# Designing an antibody Fv against a MIP18 family-like protein

The target is a MIP18 family-like domain-containing protein from Balneolaceae.

Target sequence: MDSTPIDRRTIVRQLRDVIDPELGVNIVDLGLVYNILIGDDKVVLEYTVTTPGCPMRRYLQQEIEKALESIEEIDNYEAKIVWEPEWNVDMIKDDVEFFAHPPPQQRV

Starting Fv, with heavy (HC) and light (LC) chains each numbered sequentially: VH: QVQLVQSGAEVKKPGASVKVSCKAFGYTFTKDLMHWVRQAPGQGLEWVGWIFSLNGNAKYAQKFQGRVTMTRDTSISTAYMELSRLRSDDTAVYYCARDPLIRRSVNLDVWGQGTMVTVSS VL: DIQMTQSPSSVSASVGDRVTIACRASQDINNRLNWYQQRPGKAPQLLIYAASTLQSGVPSRFSGSGSGTDFTLTINSLQPEDFATYYCQQSLGLRATFGGGTKLEIK

In silico complex, binder last:
Amino acid sequence: MDSTPIDRRTIVRQLRDVIDPELGVNIVDLGLVYNILIGDDKVVLEYTVTTPGCPMRRYLQQEIEKALESIEEIDNYEAKIVWEPEWNVDMIKDDVEFFAHPPPQQRV
Amino acid sequence: QVQLVQSGAEVKKPGASVKVSCKAFGYTFTKDLMHWVRQAPGQGLEWVGWIFSLNGNAKYAQKFQGRVTMTRDTSISTAYMELSRLRSDDTAVYYCARDPLIRRSVNLDVWGQGTMVTVSS
Amino acid sequence: DIQMTQSPSSVSASVGDRVTIACRASQDINNRLNWYQQRPGKAPQLLIYAASTLQSGVPSRFSGSGSGTDFTLTINSLQPEDFATYYCQQSLGLRATFGGGTKLEIK
């Protein structure tokens, strides 16, 4: 096997370019990405949406697929919508990078 | 006790602007949407828009696009709606209402008391 | 855009009556419909969400039914405090759309 190992952090970084068109927050920080399953033969992304019957489901699916396809190391993927657990606002990340000043150890 | 308290009544002349405030109590202000809904005298409810307190992103009804600006100050848990170039038909009670986004639906579960805005010569 | 149509625009009824108010959506909204009560001079209050689920503190004489495009609010055994205007609201997206309202007058 001559392929470079797939780095979960690379996947997360690309998914941060996918913006939920309703709330204007990337899907990672919004808590819409539930699982990234890196298997021997494919990557499975499990994600959800903030509203049922969201008219932008197809749009989000397409943007997620574009993000995964931009990663050279991914040969095969599946991006599937899941409904459990039901999304709620408490799943929005309490990331210091969103709301707060940089951590004390970080440079400006 | 979740509560929304709005600023007091305003009287404005045509062409002016008004800024209504809505202070939130008893919940995490930054994780909810704040909607604004107005009601002209004797009329029904009309959605104006919402602001996401987390990032300040806002969406407006097409009718108000270009005349309304929604902002917030998270340090005092307060949302604002500013309506410019006022006309007499903007005379209404303006409500703020919280949407906690639970159950993946828009539910306006807590309303402010309303702010009467009167636009007259 | 989803349009919401309420009927009737007003209804008169007596204490103890059963009253039914209708709401129609211009497209399928599944069970994503809410009902609000607005008493004179007061802000609206959420009564029912997800078509049929009562908000906490709402009396059991209120019930909601329907799915898809056609919804009803029913008040069993009308009380004097139920004199109000009732609004439906589609909750499918993040853009709220209200029906025109139904004014309930007690004879």

Every structure and binding effect described here is computed, not measured.

## Mutant 1

HC W50 rests against target L23, and HC L101 against target W87 and V89. HC D32 grazes V89, while LC G93 makes no lasting contact. How does HC D32E/W50Y/L101P with LC G93Q affect binding?

Result: Predicted binding is essentially unaltered, so the starting design remains the parent. HC Y50 trades L23 packing for a hydrogen bond to the target's E22 backbone, and HC P101 keeps only V89. Gains and losses may cancel.

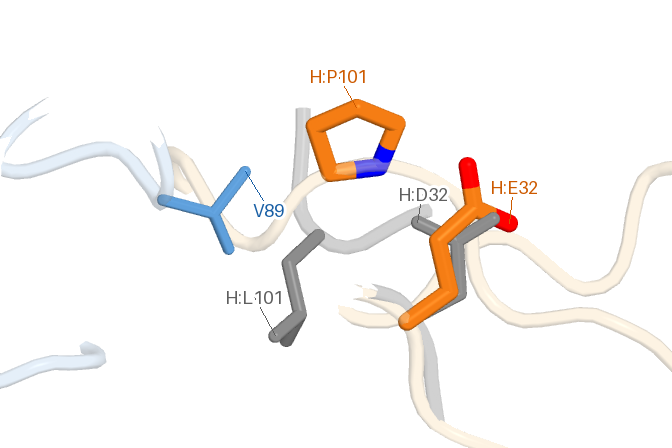
HC D32E/L101P near target V89, with the parent overlaid on the new pose: old side chains gray, new ones orange, target residues blue. The close-ups each come from a single predicted structure, whose polar contacts are dashed; only those that persist from model to model count as bonds in the text.

## Mutant 2

HC N57 skims target E22, L23 and G24, and HC L101 meets target W87 and V89. Is HC N57Y/L101F a stronger binder, a weaker binder, or no different?

Result: A weaker binder, by prediction. Its placement is uncertain, so neither aromatic ring can be singled out.

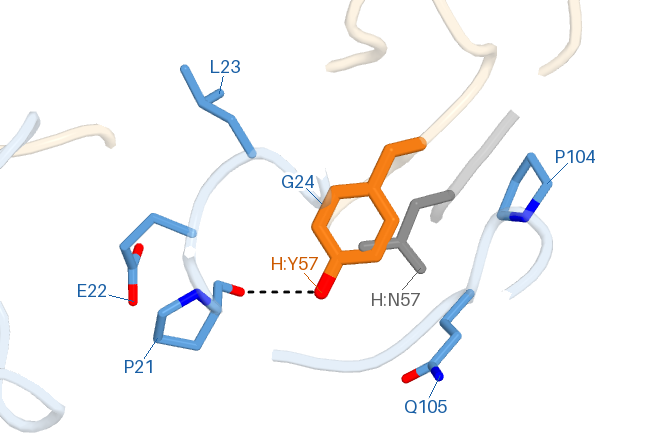
HC N57Y with target P21, E22, L23 and G24.

## Mutant 3

HC N57 lies beside target E22 to G24, and HC R103 brushes target E86. Does HC N57D/R103G enhance binding?

Result: No, it reduces predicted binding. No reliable pose emerges, though making the binder more negative near two target glutamates could be unfavourable.

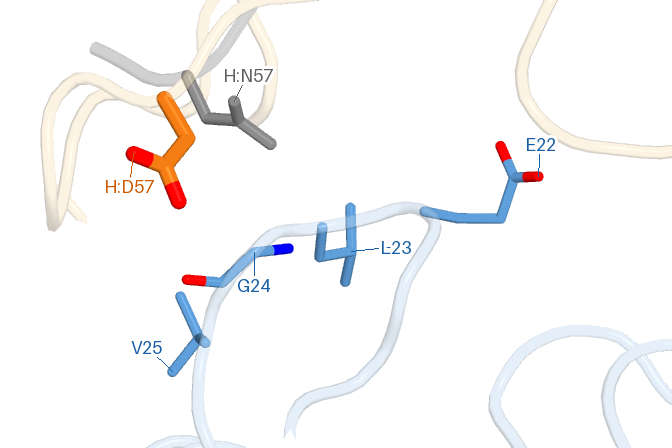
HC N57D with target E22, L23, G24 and V25.

## Mutant 4

HC K31 touches target V89, hydrogen-bonds to the I92 backbone and forms a salt bridge with D94. HC K59 grazes target P21 and E22. What effect does HC K31V/K59R have?

Result: Predicted binding suffers. The new contacts are unclear, but valine cannot supply lysine's salt bridge, which may contribute.

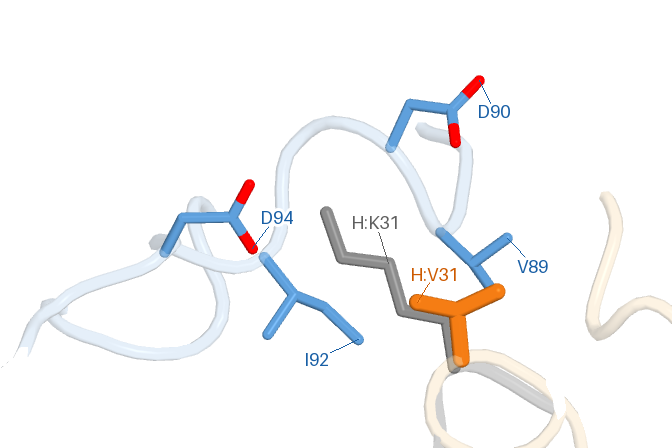
HC K31V overlaid on the parent's pose, with target V89, D90, I92 and D94.

## Mutant 5

HC L101 sits against target W87 and V89, and LC L92 against target P52. Where does HC L101V with LC L92Q belong: stronger, weaker or unchanged?

Result: About unchanged in the prediction, and the parent stays. Without a dependable pose, contacts cannot explain this tolerance.

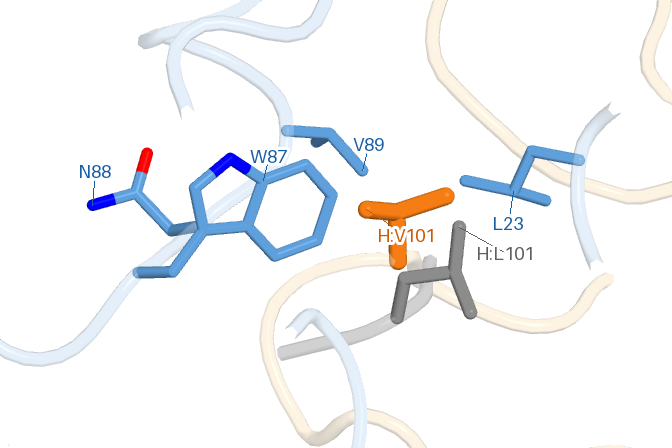
HC L101V overlaid on the parent's pose, with target L23, W87, N88 and V89.

## Mutant 6

HC D32 just reaches target V89, and HC F52 leans on target L23. Does HC D32S/F52L enhance binding?

Result: No, predicted binding is about the same, and neither mutation is kept. Leucine may preserve enough hydrophobic bulk at HC 52, although the pose is uncertain.

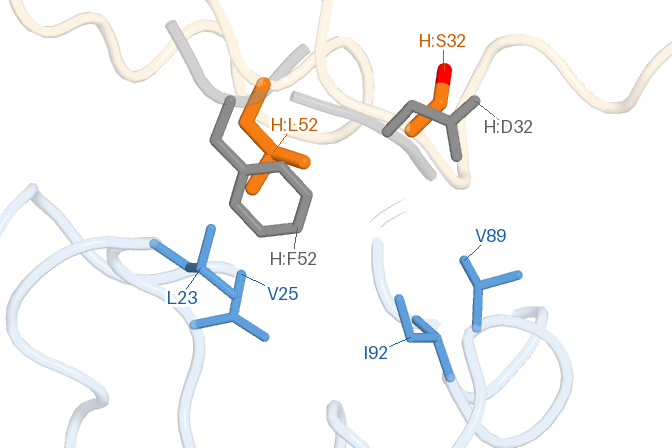
HC D32S/F52L with target L23, V25, V89 and I92.

## Mutant 7

HC L101 contacts target W87 and V89. How does HC L101I alone affect binding?

Result: Binding is predicted to suffer. No trustworthy pose shows why. Branching near the backbone is an incomplete explanation, since valine shares it and is tolerated in mutant 5.

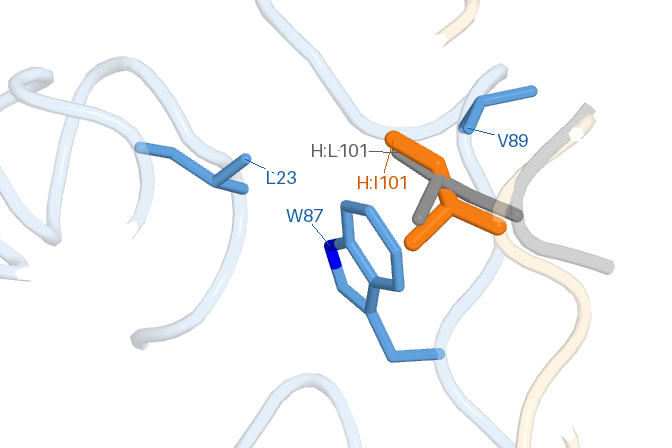
HC L101I with target L23, W87 and V89.

## Mutant 8

HC N57 skims target E22 to G24, while LC L94 lies against target E22 and T51. Is HC N57V with LC L94R stronger, weaker or no different?

Result: No real change is predicted, so the parent stays. The Fv adopts a different pose, with LC R94 against target V89 and HC V57 lacking stable contact. Similar outcomes can hide different interfaces.

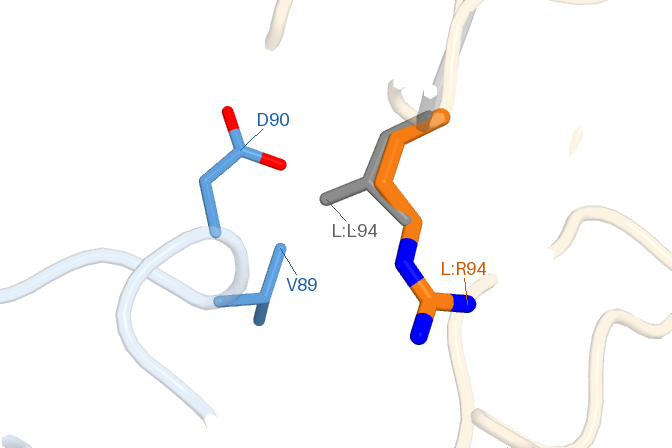
LC L94R near target V89 and D90, with the parent overlaid on the new pose.

## Mutant 9

The ring of HC F52 rests on target L23. Does HC F52V enhance binding?

Result: No, it reduces predicted binding. The pose is unresolved, but valine may be too short to cover L23, whereas the longer leucine of mutant 6 may suffice.

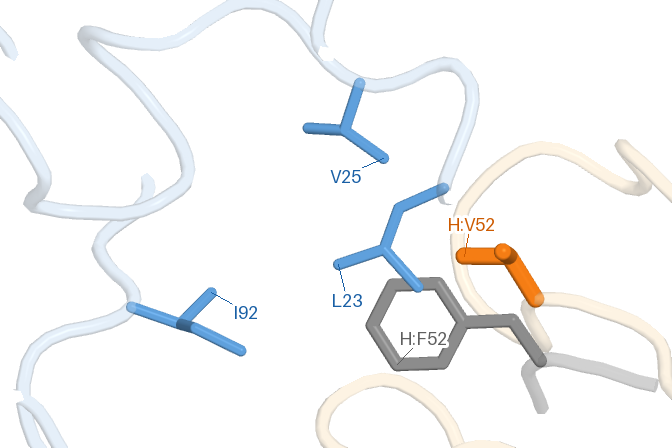
HC F52V with target L23, V25 and I92.

## Mutant 10

LC R32 makes only glancing contact with target P52. What does LC R32Y do to binding?

Result: Predicted binding improves, and this mutant becomes the parent. LC Y32 also only grazes P52, so that contact does not explain the gain. An uncharged ring may be a better neighbour for proline.

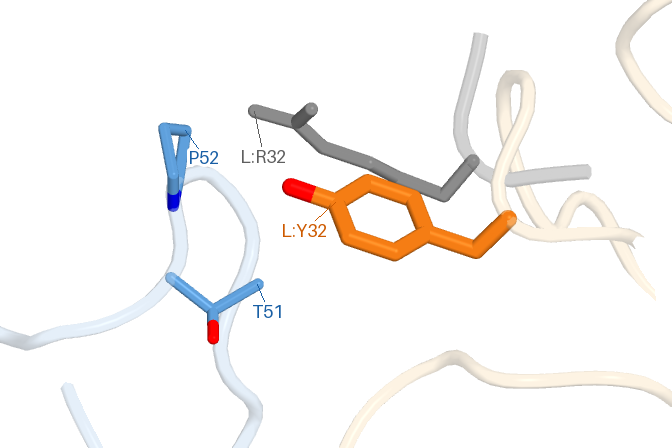
LC R32Y with target T51 and P52.

## Mutant 11

In this parent, HC R104 contacts target T50, and LC L94 contacts target E22 and L23. Is HC R104Q with LC L94Y stronger, weaker or unchanged?

Result: A stronger predicted binder, and the new parent. The pose shifts, and HC R103 loses a salt bridge to target E86. HC Q104 fits against target T50, T51, P52 and E86, its backbone hydrogen-bonding to T51. LC Y94 covers both threonines and hydrogen-bonds to the T50 backbone. Neutral polar side chains seem to suit this patch, though neither mutation is tested alone.

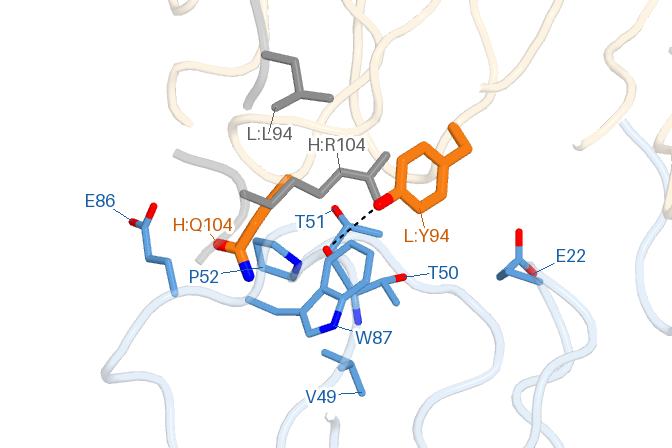
HC R104Q and LC L94Y with target E22, T50, T51, P52 and E86.

## Mutant 12

HC L101 now rests on target V89, while LC S91 has no persistent target contact. Does HC L101M with LC S91A enhance binding?

Result: Yes, it enhances predicted binding, and both mutations carry forward. HC M101 reaches target L23 as well as V89, suggesting that its flexible chain bridges the two. LC A91 makes no stable contact but could help indirectly.

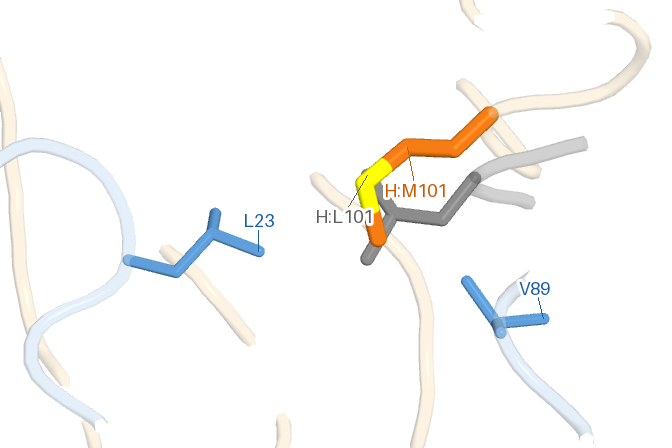
HC L101M with target L23 and V89.

## Mutant 13

HC N57 now touches target L23 and hydrogen-bonds to the E22 backbone. LC L92 rests on target G53, LC G93 brushes target T51 and G53, and LC R95 grazes E22. How does HC N57V with LC L92W/G93T/R95Q affect binding?

Result: Predicted binding improves, giving a new parent. HC V57 keeps the L23 contact. LC W92 covers target P52 and G53, with a backbone hydrogen bond to G53. LC T93 also meets G53, while LC Q95 has no lasting contact. Elsewhere, HC M101 gains target W87 and a backbone hydrogen bond with V89, while HC Q104 exchanges some contacts. Broader packing over P52 and G53 may help, but the credit belongs to the set.

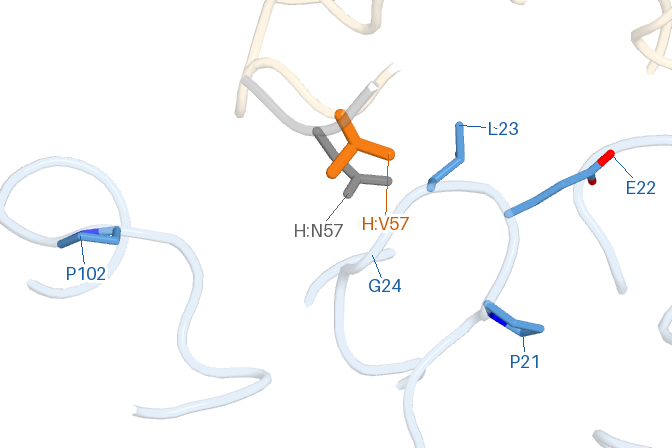
HC N57V with target P21, E22, L23 and G24.

## Mutant 14

HC F52 touches target L23, and HC M101 spans target L23, W87 and V89. LC T93 meets target G53, while LC Y94 contacts target E22, T50 and T51, hydrogen-bonding to T50. Is HC F52Y/M101W with LC T93S/Y94L stronger, weaker or unchanged?

Result: A much weaker predicted binder, so the parent stays. HC Y52, HC W101 and LC S93 keep their packing partners, and W101 adds target I92, but its backbone bond with V89 disappears. LC L94 retains only T51, and HC Q104 loses target T51 and W83. Removing the LC tyrosine or crowding HC 101 could be responsible.

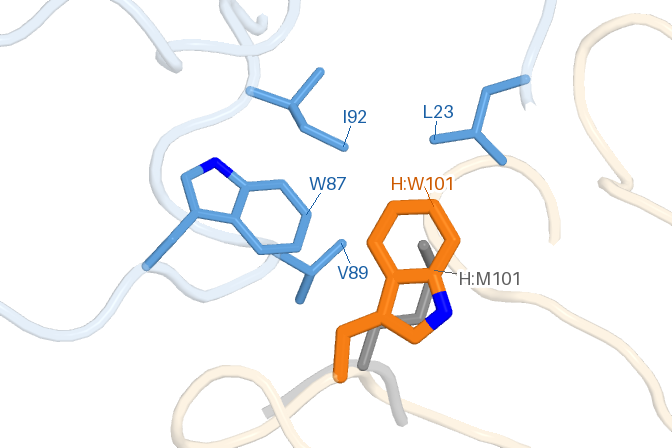
HC M101W with target L23, W87, V89 and I92.

## Mutant 15

HC L54 grazes target I92, and HC M101 bridges target L23, W87 and V89. LC Y32 rests on target P52, and LC Y94 on target E22, T50 and T51. Does HC L54V/M101L with LC Y32F/Y94S enhance binding?

Result: No, it sharply reduces predicted binding, and the parent is retained. HC V54 meets target F98 and LC F32 keeps P52, but HC L101 misses L23. LC S94 hydrogen-bonds to E22 and leaves both threonines, while HC Q104 again loses T51. These losses plausibly matter, although no mutation is isolated.

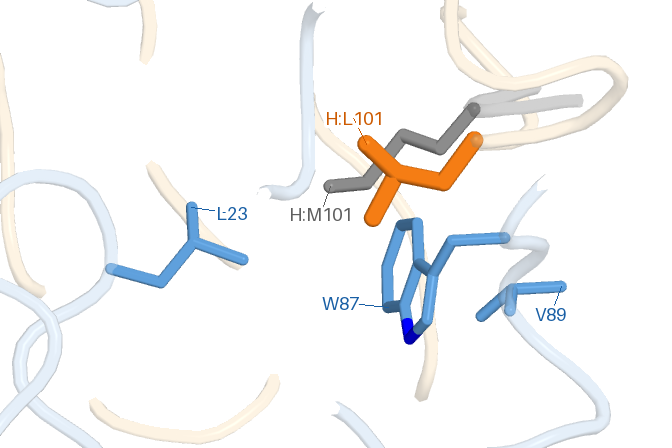
HC M101L with target L23, W87 and V89.

## What this target wants from a binder

The best design is mutant 13, predicted to bind far better than the start, with a confidently modelled interface. It carries HC N57V/L101M/R104Q and LC R32Y/S91A/L92W/G93T/L94Y/R95Q.

Final sequence: VH: QVQLVQSGAEVKKPGASVKVSCKAFGYTFTKDLMHWVRQAPGQGLEWVGWIFSLNGVAKYAQKFQGRVTMTRDTSISTAYMELSRLRSDDTAVYYCARDPMIRQSVNLDVWGQGTMVTVSS VL: DIQMTQSPSSVSASVGDRVTIACRASQDINNYLNWYQQRPGKAPQLLIYAASTLQSGVPSRFSGSGSGTDFTLTINSLQPEDFATYYCQQAWTYQATFGGGTKLEIK

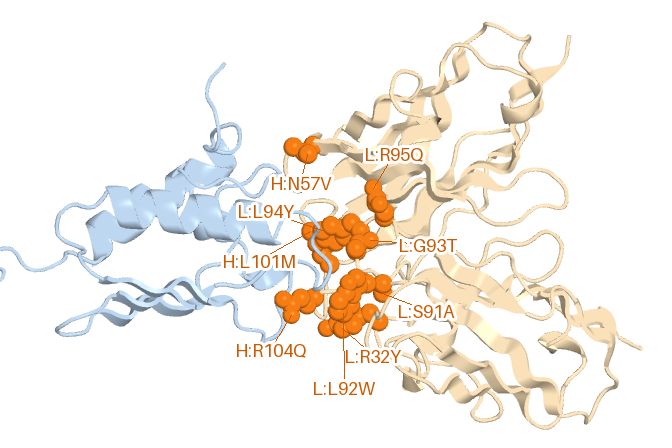
The final complex, with the target pale blue, the binder pale orange and mutated side chains as orange spheres.

The predictions favour hydrophobic cover around target L23 from HC W50, F52 and V57, with flexible HC M101 bridging to target W87 and V89. They favour aromatic rings at LC 32 and 92 beside target P52, and neutral hydrogen-bonding residues, HC Q104 and LC Y94, along target T48 to T51. Positively charged HC K31 pairs with target D94. Only LC R32Y shows its predicted benefit alone, as the other gains come in combinations.

The predictions argue against valine at HC 52 and isoleucine at HC 101. More tentatively, they discourage removing the HC K31 charge, placing aspartate or tyrosine at HC 57, and replacing HC M101 and LC Y94 together, a feature of both large setbacks.